# Reviewing changes to a minibinder against parvalbumin

The target is parvalbumin, a small calcium-binding protein from bony vertebrates (Euteleostomi).

Target sequence: MGESGRAFTHEKCPGLWVFLGAGSKNLIHRQHRPGELFKRFKMSLTSILAADAIESAVKDCQAPESFCYKKFFQLCGLTKKSPQEVKDVFRILDNDGSGFIEEEELKFFLQRFSPGARVLTDKETKAFLSAADDDNDGRIGAEEFQTMVLS

The starting binder is a 66-residue minibinder that meets the target with two helices.

Starting sequence: PSPSEDAERRAMISFAEDMALMTIEMIKMAQAKLAAAGGKSEEIKSNIASNKRILQKILRRIKELQ

The predicted pose of the binder on its target:
């Protein structure tokens, strides 16, 4: 529960509701239960990775510039998973289902595991991308992610 | 399409909707932090803009899956 159980109201973010438009009516209704969203997402991740391992991995890199992808994957237990389990985690991290994690999305990597986590610095994001991006296209595919985790 | 393919499509839509709502909450939290910083943090402004672009990509994906 990232916000003490209290949801932000549309009174504090009116421009966001205009941005979403009327076509987002279903999303607006579901916003009244924000804790349920994080619970459902966490259930998907914790079907593969131990919840305490995720927590430890995020805590280990809370200081800016302390993130190391190899250490993070080891601490969260992903390095000990099957190739299919690694692929399943990639799919959870791939926000829009495009098959790729782009640099702009990658900086929010820790927030996918813990919503209150920090944003990666530019240096950390570039190091992470450089380690994974074999073809230098500025994004991480499922194969590149799996190789980076399991090598 | 097979019943299992329809079930997978519906699951992908439901997951993408959840990701969109989570991105909205992250934007709200960042907007609150920006206000607390007096509206002056270019880093927070940049992160908000990034999340708005990510949100638009998710909404397009939902439309494509429907």
């Amino acid at each position: 529960m990232g916000e003490s159980g209290r949801a932000f109201t549309h009174e504090k973010c009116p421009g966001l509701w205009v941005f979403l438009g009327a076509g987002s009516k279903n999303l607006i209704h579901r916003q009244h239960r924000p804790g349920e969203l994080f619970k459902r997402f966490k259930m998907s991740l914790t079907s593969i990775l131990a919840a305490d391992a995720i927590e430890s991995a995020v805590k280990d890199c809370q200081a800016p510039e302390s993130f190391c992808y190899k250490k993070f994957f080891q601490l969260c237990g992903l390095t000990k998973k099957s190739p299919q389990e690694v692929k399943d985690v990639f799919r959870i991290l791939d926000n829009d289902g495009s098959g790729f994690i782009e640099e702009e999305e990658l900086k929010f990597f820790l927030q996918r595991f813990s919503p209150g986590a920090r944003v990666l610095t530019d240096k950390e994001t570039k190091a992470f991308l450089s380690a994974a991006d074999d073809d230098n296209d500025g994004r991480i595919g499922a194969e590149e992610f799996q190789t980076m985790v399991l090598s | 399409p097979s019943p299992s393919e329809d079930a997978e499509r519906r699951a992908m839509i439901s997951f993408a909707e959840d990701m969109a709502l989570m991105t909205i909450e992250m934007i709200k939290m960042a907007q609150a932090k920006l206000a607390a910083a007096g509206g002056k943090s270019e880093e927070i402004k940049s992160n908000i803009a990034s999340n708005k672009r990510i949100l638009q990509k998710i909404l397009r994906r939902i439309k494509e899956l429907q």

The site is largely helical. Binder helix 1 lies along the target's Leu27, Arg30, Leu37, Phe38 and Phe41, while helix 2 faces the target's Glu104, Lys107 and Phe108 and the loop around Asn95. All structures and binding effects here are computed estimates, and only experiments could confirm them.

## Round 1: Asn51→Arg

Binder Asn51, on helix 2, rests against the target's Phe108. The predicted affinity of the Asn51→Arg variant, set against the starting design, comes out far ahead.

Arginine keeps that contact and adds a hydrogen bond to the target's Gln111, although binder Lys28 loses its bond to the backbone of target Phe8. Better coverage of the aromatic ring, the new bond, or both could account for the gain. The change is carried forward.

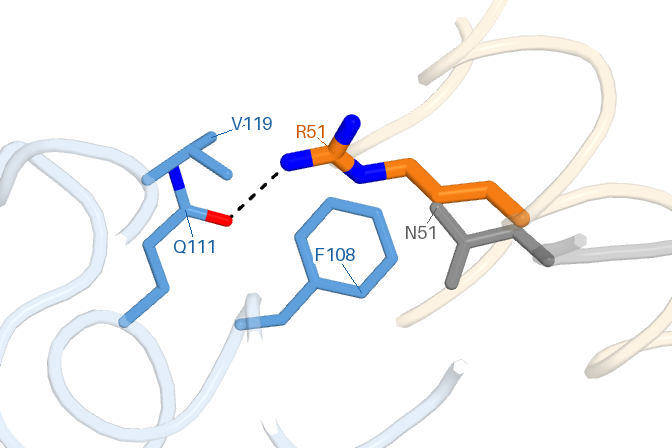
Asn51→Arg beside target Phe108, Gln111 and Val119, with the old side chain in gray, the new one in orange and target residues in blue. Dashes in these pictures mark polar contacts in a single prediction; a bond that most other predictions lack is treated as absent in the text.

## Round 2: Arg51→Leu

Binder Arg51 lies on the target's Phe108 and bonds to its Gln111. Arg51→Leu versus the running best is predicted to be roughly equivalent.

Leucine stays on Phe108 without the hydrogen bond, and binder Met26 also picks up contact with that ring. Nonpolar coverage, which leucine and the arginine stem both offer, may therefore matter more than the bond. Arg51 stays.

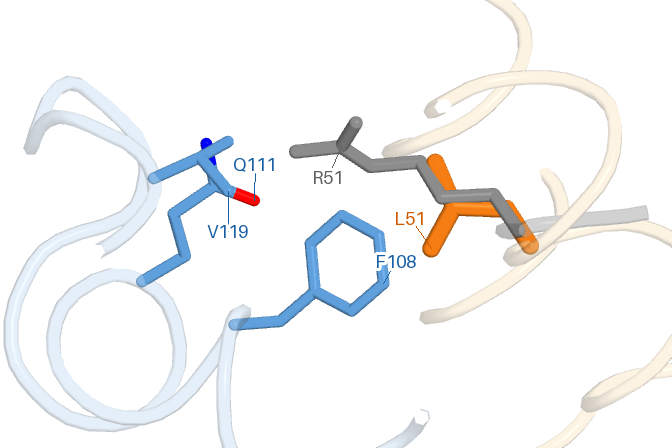
Arg51→Leu with target Phe108, Gln111 and Val119.

## Round 3: Met26→Tyr

On helix 1, binder Met26 touches the target's Phe38, Gln111 and Pro115. The computed binding outcome for Met26→Tyr, with the running best as the point of comparison, is a gain.

Tyrosine keeps these neighbors and adds a hydrogen bond to the Gln111 backbone, while binder Ala20 slips off target Leu27. A rigid ring with a polar tip plausibly suits a spot that combines nonpolar surface with an accessible backbone. Tyr26 joins Arg51 in the running best.

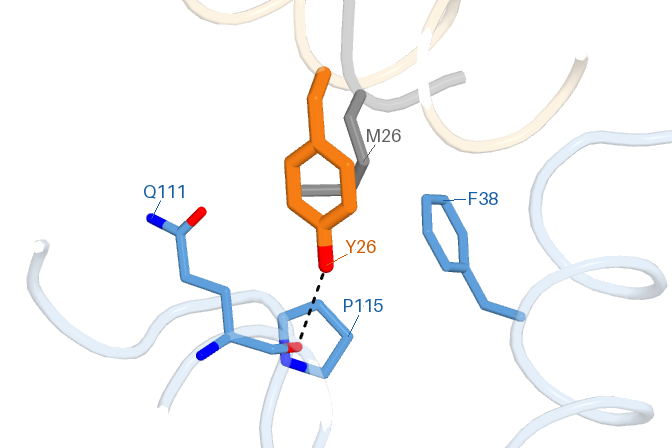
Met26→Tyr with target Phe38, Gln111 and Pro115.

## Round 4: Asp18→Tyr

Binder Asp18, on helix 1, forms salt bridges with the target's Arg30 and Arg40 and touches Leu37. Once Asp18→Tyr is made, the binder is expected to grip the target far more loosely than the running best does.

The ring contacts target Leu37, Phe38 and Phe41, but the salt bridges vanish. Binder Ser14 also loses its bond to Arg30, and binder Met19 and Met22 leave Phe41. Tyrosine seems to give up a good charge match only to displace existing packing. Asp18 stays.

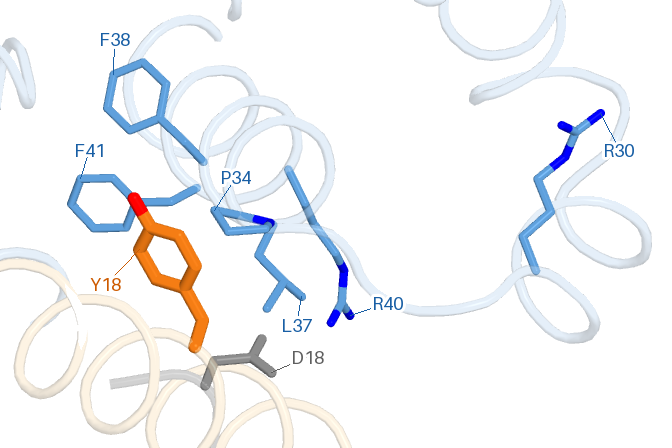
Asp18→Tyr with target Arg30, Leu37, Phe38, Arg40 and Phe41.

## Round 5: Arg51→Ser

Binder Arg51 spans the target's Phe108 and Gln111. The modelled affinity of the Arg51→Ser variant falls far behind that of the running best.

Serine only grazes Phe108 and makes no bond to Gln111. Helix 1 contacts also rearrange: some are gained, but binder Met19 leaves target Asn95 and binder Glu25 leaves target Pro34 and Phe38. Since leucine manages without the bond, the likelier problem is lost coverage of Phe108. Arg51 is retained.

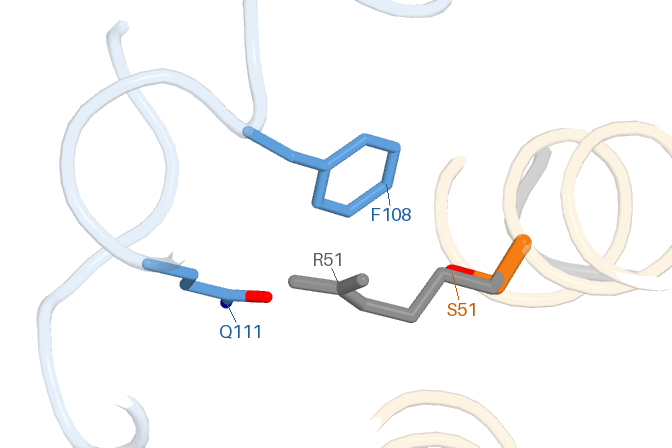
Arg51→Ser with target Phe108 and Gln111.

## Round 6: Arg51→Leu

This change recurs with Tyr26 now in the binder, where Arg51 still contacts the target's Phe108 and Gln111. Against the running best, predicted binding is about equivalent.

Leucine again covers Phe108 and forgoes the hydrogen bond. The agreement across both backgrounds supports the idea that this position mainly needs nonpolar bulk. The running best keeps arginine.

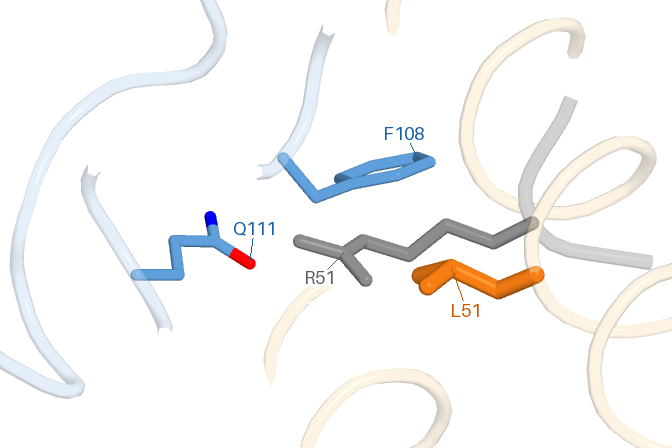
Arg51→Leu with target Phe108 and Gln111.

## Round 7: Tyr26→Asn

Binder Tyr26 sits against the target's Phe38, Gln111 and Pro115 and bonds to the Gln111 backbone. The predicted outcome for Tyr26→Asn, relative to the running best, is a loss.

Asparagine finds no lasting partner. Binder Ala20 regains target Leu27, but binder Met19, Ile24 and Glu25 each lose packing. The amide can form hydrogen bonds, yet is probably too short to use them here. Tyr26 stays.

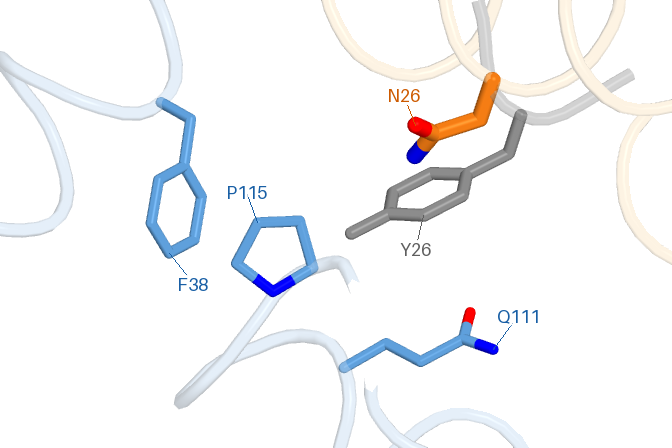
Tyr26→Asn with target Phe38, Gln111 and Pro115.

## Round 8: Ser50→Thr

Binder Ser50, on helix 2, hydrogen-bonds to the target's Glu104 and Lys107 and nestles against Phe108. With Ser50→Thr, the binder is predicted to hold the target more loosely than the running best does.

Threonine touches the same residues but bonds to none of them. Its extra methyl group may keep the hydroxyl from turning toward the charged pair. Ser50 is kept.

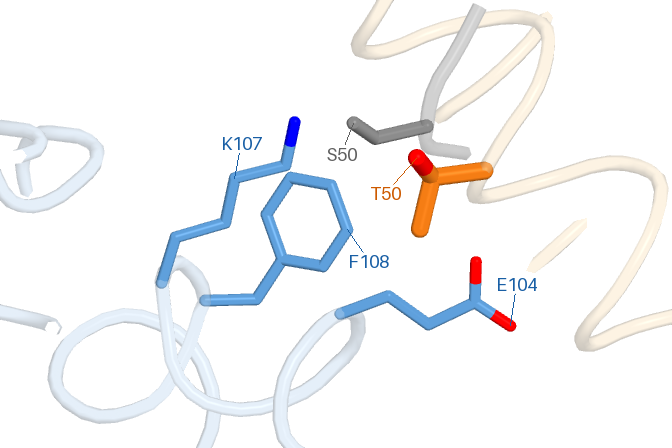
Ser50→Thr with target Glu104, Lys107 and Phe108.

## Round 9: Ile58→Tyr

Further along helix 2, binder Ile58 leans on the target's loop residues Asn95 and Asp96. The computed affinity of the Ile58→Tyr variant comes out behind the running best.

Tyrosine keeps these contacts and hydrogen-bonds to Asn95, including its backbone. However, binder Leu59 leaves target Leu20, binder Arg61 leaves target Asp96, and binder Ser14 loses its bond to target Arg30. The larger ring may unsettle the surrounding fit by more than its bonds repay. Ile58 stays.

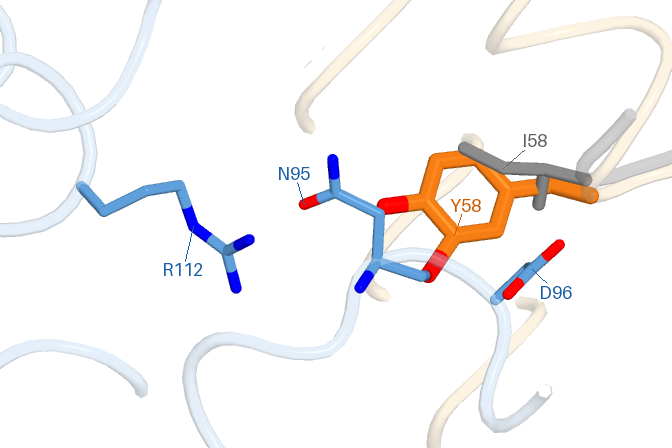
Ile58→Tyr with target Asn95, Asp96 and Arg112.

## Round 10: Ile54→Leu

Binder Ile54, on helix 2, contacts the target's Glu105 and Phe108. Ile54→Leu is modelled as binding more weakly than the running best.

Leucine retains Glu105 but misses Phe108, while binder Ala20 regains target Leu27. The two side chains are the same size, so the branch position probably decides whether the ring is reached. Ile54 remains.

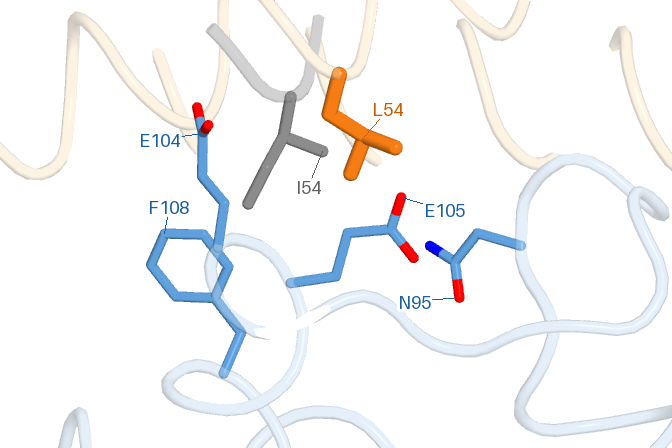
Ile54→Leu with target Asn95, Glu104, Glu105 and Phe108.

## Round 11: Tyr26→Ser

Binder Tyr26 supplies packing against the target's Phe38 and Pro115 and a bond to the backbone of Gln111. Compared with the running best, the expected binding outcome for Tyr26→Ser is a loss.

Serine makes no persistent target contact. Binder Glu25 leaves target Phe38, and binder Ala20 returns to target Leu27. As with asparagine, a polar group seems of little use without the bulk to reach across. Tyr26 is kept.

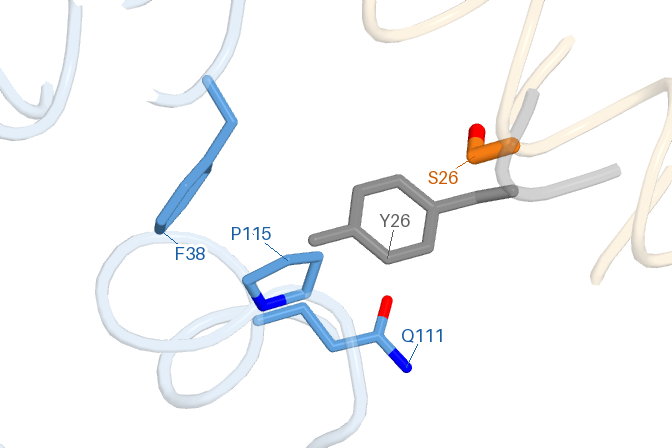
Tyr26→Ser with target Phe38, Gln111 and Pro115.

## Round 12: Glu17→Tyr

Binder Glu17, on helix 1, touches the target's Leu27 and forms a salt bridge with its Arg30. After Glu17→Tyr, the binder is predicted to grip about as tightly as the running best.

Tyrosine keeps only the Leu27 contact. Either the salt bridge contributes little, perhaps because binder Asp18 also pairs with Arg30, or the ring's packing compensates. Glu17 stays.

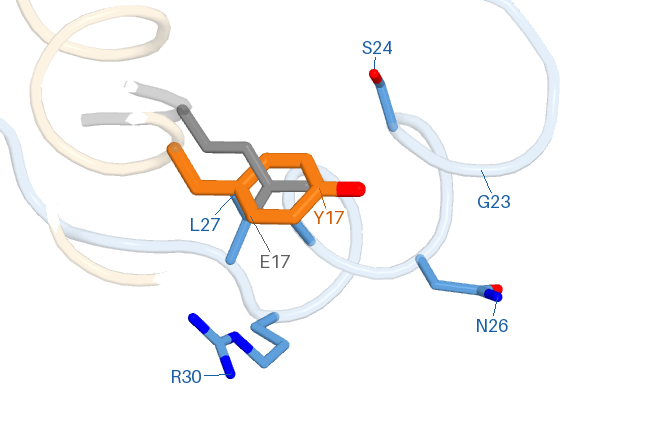
Glu17→Tyr with target Ser24, Asn26, Leu27 and Arg30.

## Round 13: Ser50→Lys

The hydroxyl of binder Ser50 links the target's Glu104 and Lys107, next to Phe108. The predicted affinity of the Ser50→Lys variant lands far behind the running best.

Lysine touches these residues but forms neither hydrogen bonds nor a salt bridge to Glu104. Despite some new contacts elsewhere, binder Asn47 loses its bond to Lys107 and its contact with target Val119, and binder Met19 leaves target Asn95. As with threonine, the lost bonds likely matter, here compounded by crowding and a positive charge beside Lys107. Ser50 stays.

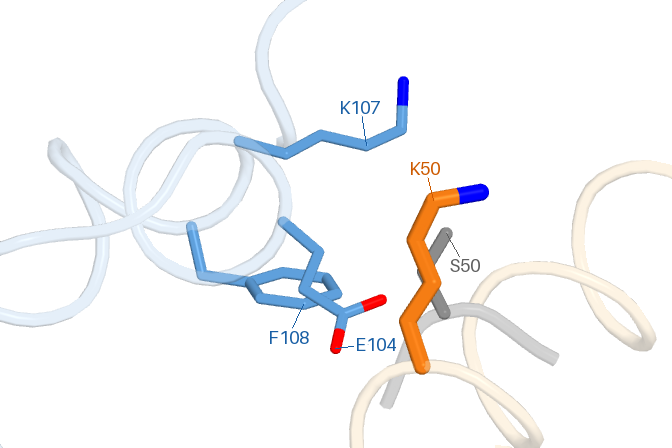
Ser50→Lys with target Glu104, Lys107 and Phe108.

## Round 14: Phe15→His

Binder Phe15, on helix 1, rests on the target's Ile92. Phe15→His versus the running best is computed to bind more strongly.

Histidine keeps that contact and hydrogen-bonds to the backbone of target Ile92 and Asp94. Binder Lys57 gains a salt bridge to target Asp96 and packing against Glu102, while binder Ile58 leaves Asp96. The ring nitrogens probably satisfy backbone groups that phenylalanine cannot. His15 is carried forward.

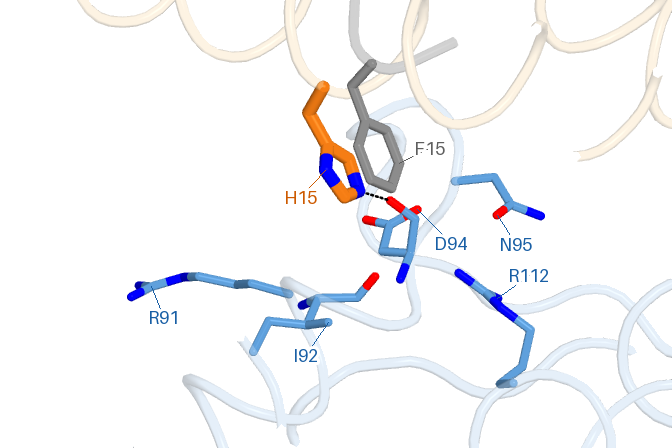
Phe15→His with target Arg91, Ile92, Asp94 and Asn95.

## Round 15: Gln56→Trp

Binder Gln56, on helix 2, only brushes the target's Phe19. With the running best as the reference, the modelled outcome for Gln56→Trp is a wash.

Tryptophan does settle against Phe19. The contacts do not explain why this brings no clear benefit. Gln56 stays.

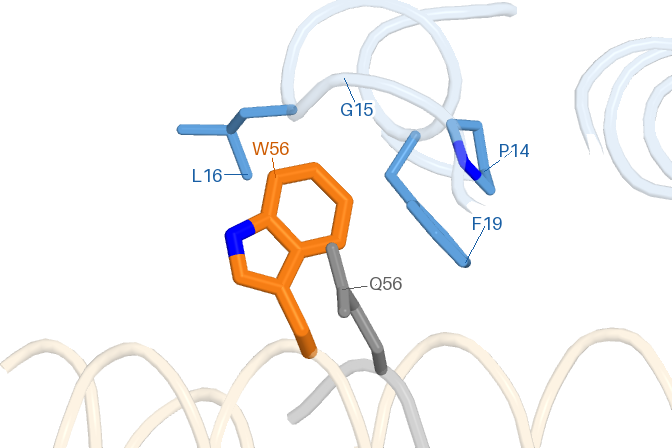
Gln56→Trp with target Pro14, Leu16 and Phe19.

## Round 16: Lys57→Arg

Binder Lys57, on helix 2, forms salt bridges with the target's Asp96 and Glu102. Once Lys57→Arg is made, the expected grip is about as tight as that of the running best.

Arginine lies against Glu102 without either salt bridge. Keeping a positive charge near this acidic patch may be enough, whatever the exact pairing. Lys57 remains.

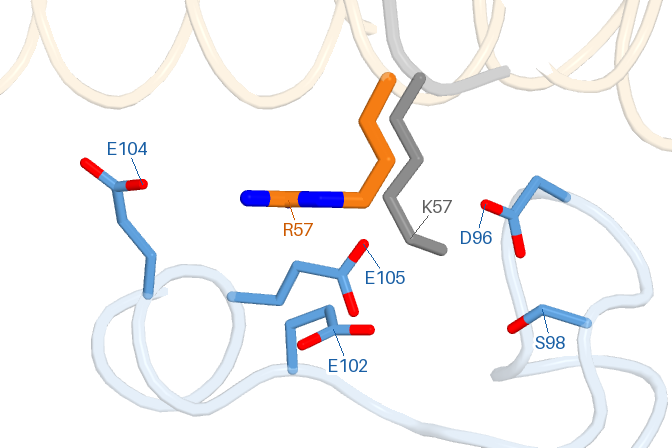
Lys57→Arg with target Asp96, Glu102, Glu104 and Glu105.

## Round 17: Lys52→Ile

Binder Lys52, on helix 2, makes only glancing contact with the target's Phe19. The computed affinity of the Lys52→Ile variant comes out about even with the running best.

Isoleucine contacts the target's Phe8 instead, apparently too peripheral an interaction to matter. Lys52 stays.

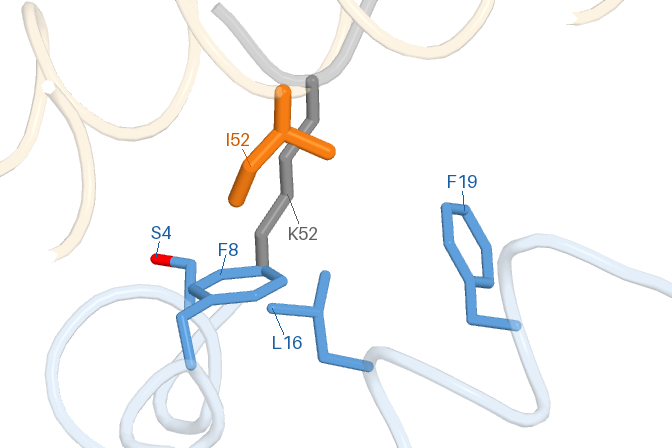
Lys52→Ile with target Phe8, Leu16 and Phe19.

## The resulting design

The best design overall carries Phe15→His + Met26→Tyr + Asn51→Arg. It is predicted to bind far better than the start, with a confidently modelled interface.

Final sequence: PSPSEDAERRAMISHAEDMALMTIEYIKMAQAKLAAAGGKSEEIKSNIASRKRILQKILRRIKELQ

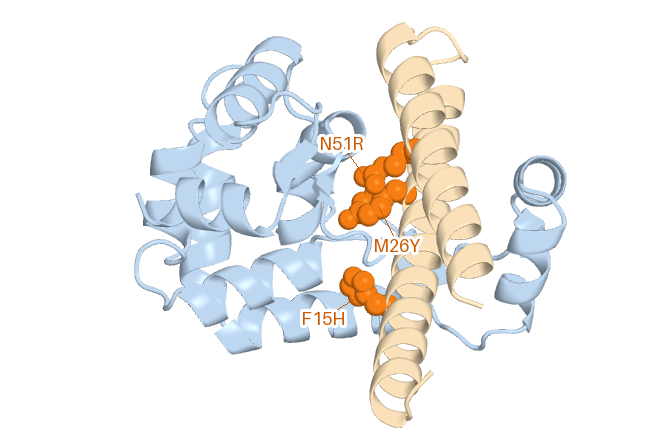
The whole final complex, with the target in pale blue, the binder in pale orange and side chains that differ from the start as orange spheres.

## What this target wants

On helix 2, the predictions favor covering the target's Phe108, with arginine or leucine at binder position 51 and isoleucine at 54. Binder position 50 is best left as serine, which bonds to the target's Glu104 and Lys107.

On helix 1, they favor rings that both pack and bond to the target's backbone: histidine at binder position 15, by target Ile92 and Asp94, and tyrosine at 26, by target Gln111. They also favor keeping binder Asp18 between the target's Arg30 and Arg40. Binder positions 17, 52, 56 and 57 each tolerate the one replacement tried.

The predictions argue against short polar side chains at binder positions 26 and 51, threonine or lysine at 50, leucine at 54, and tyrosine at 18 or 58. In these models, a new contact is no guarantee of a gain, especially when neighboring residues lose theirs.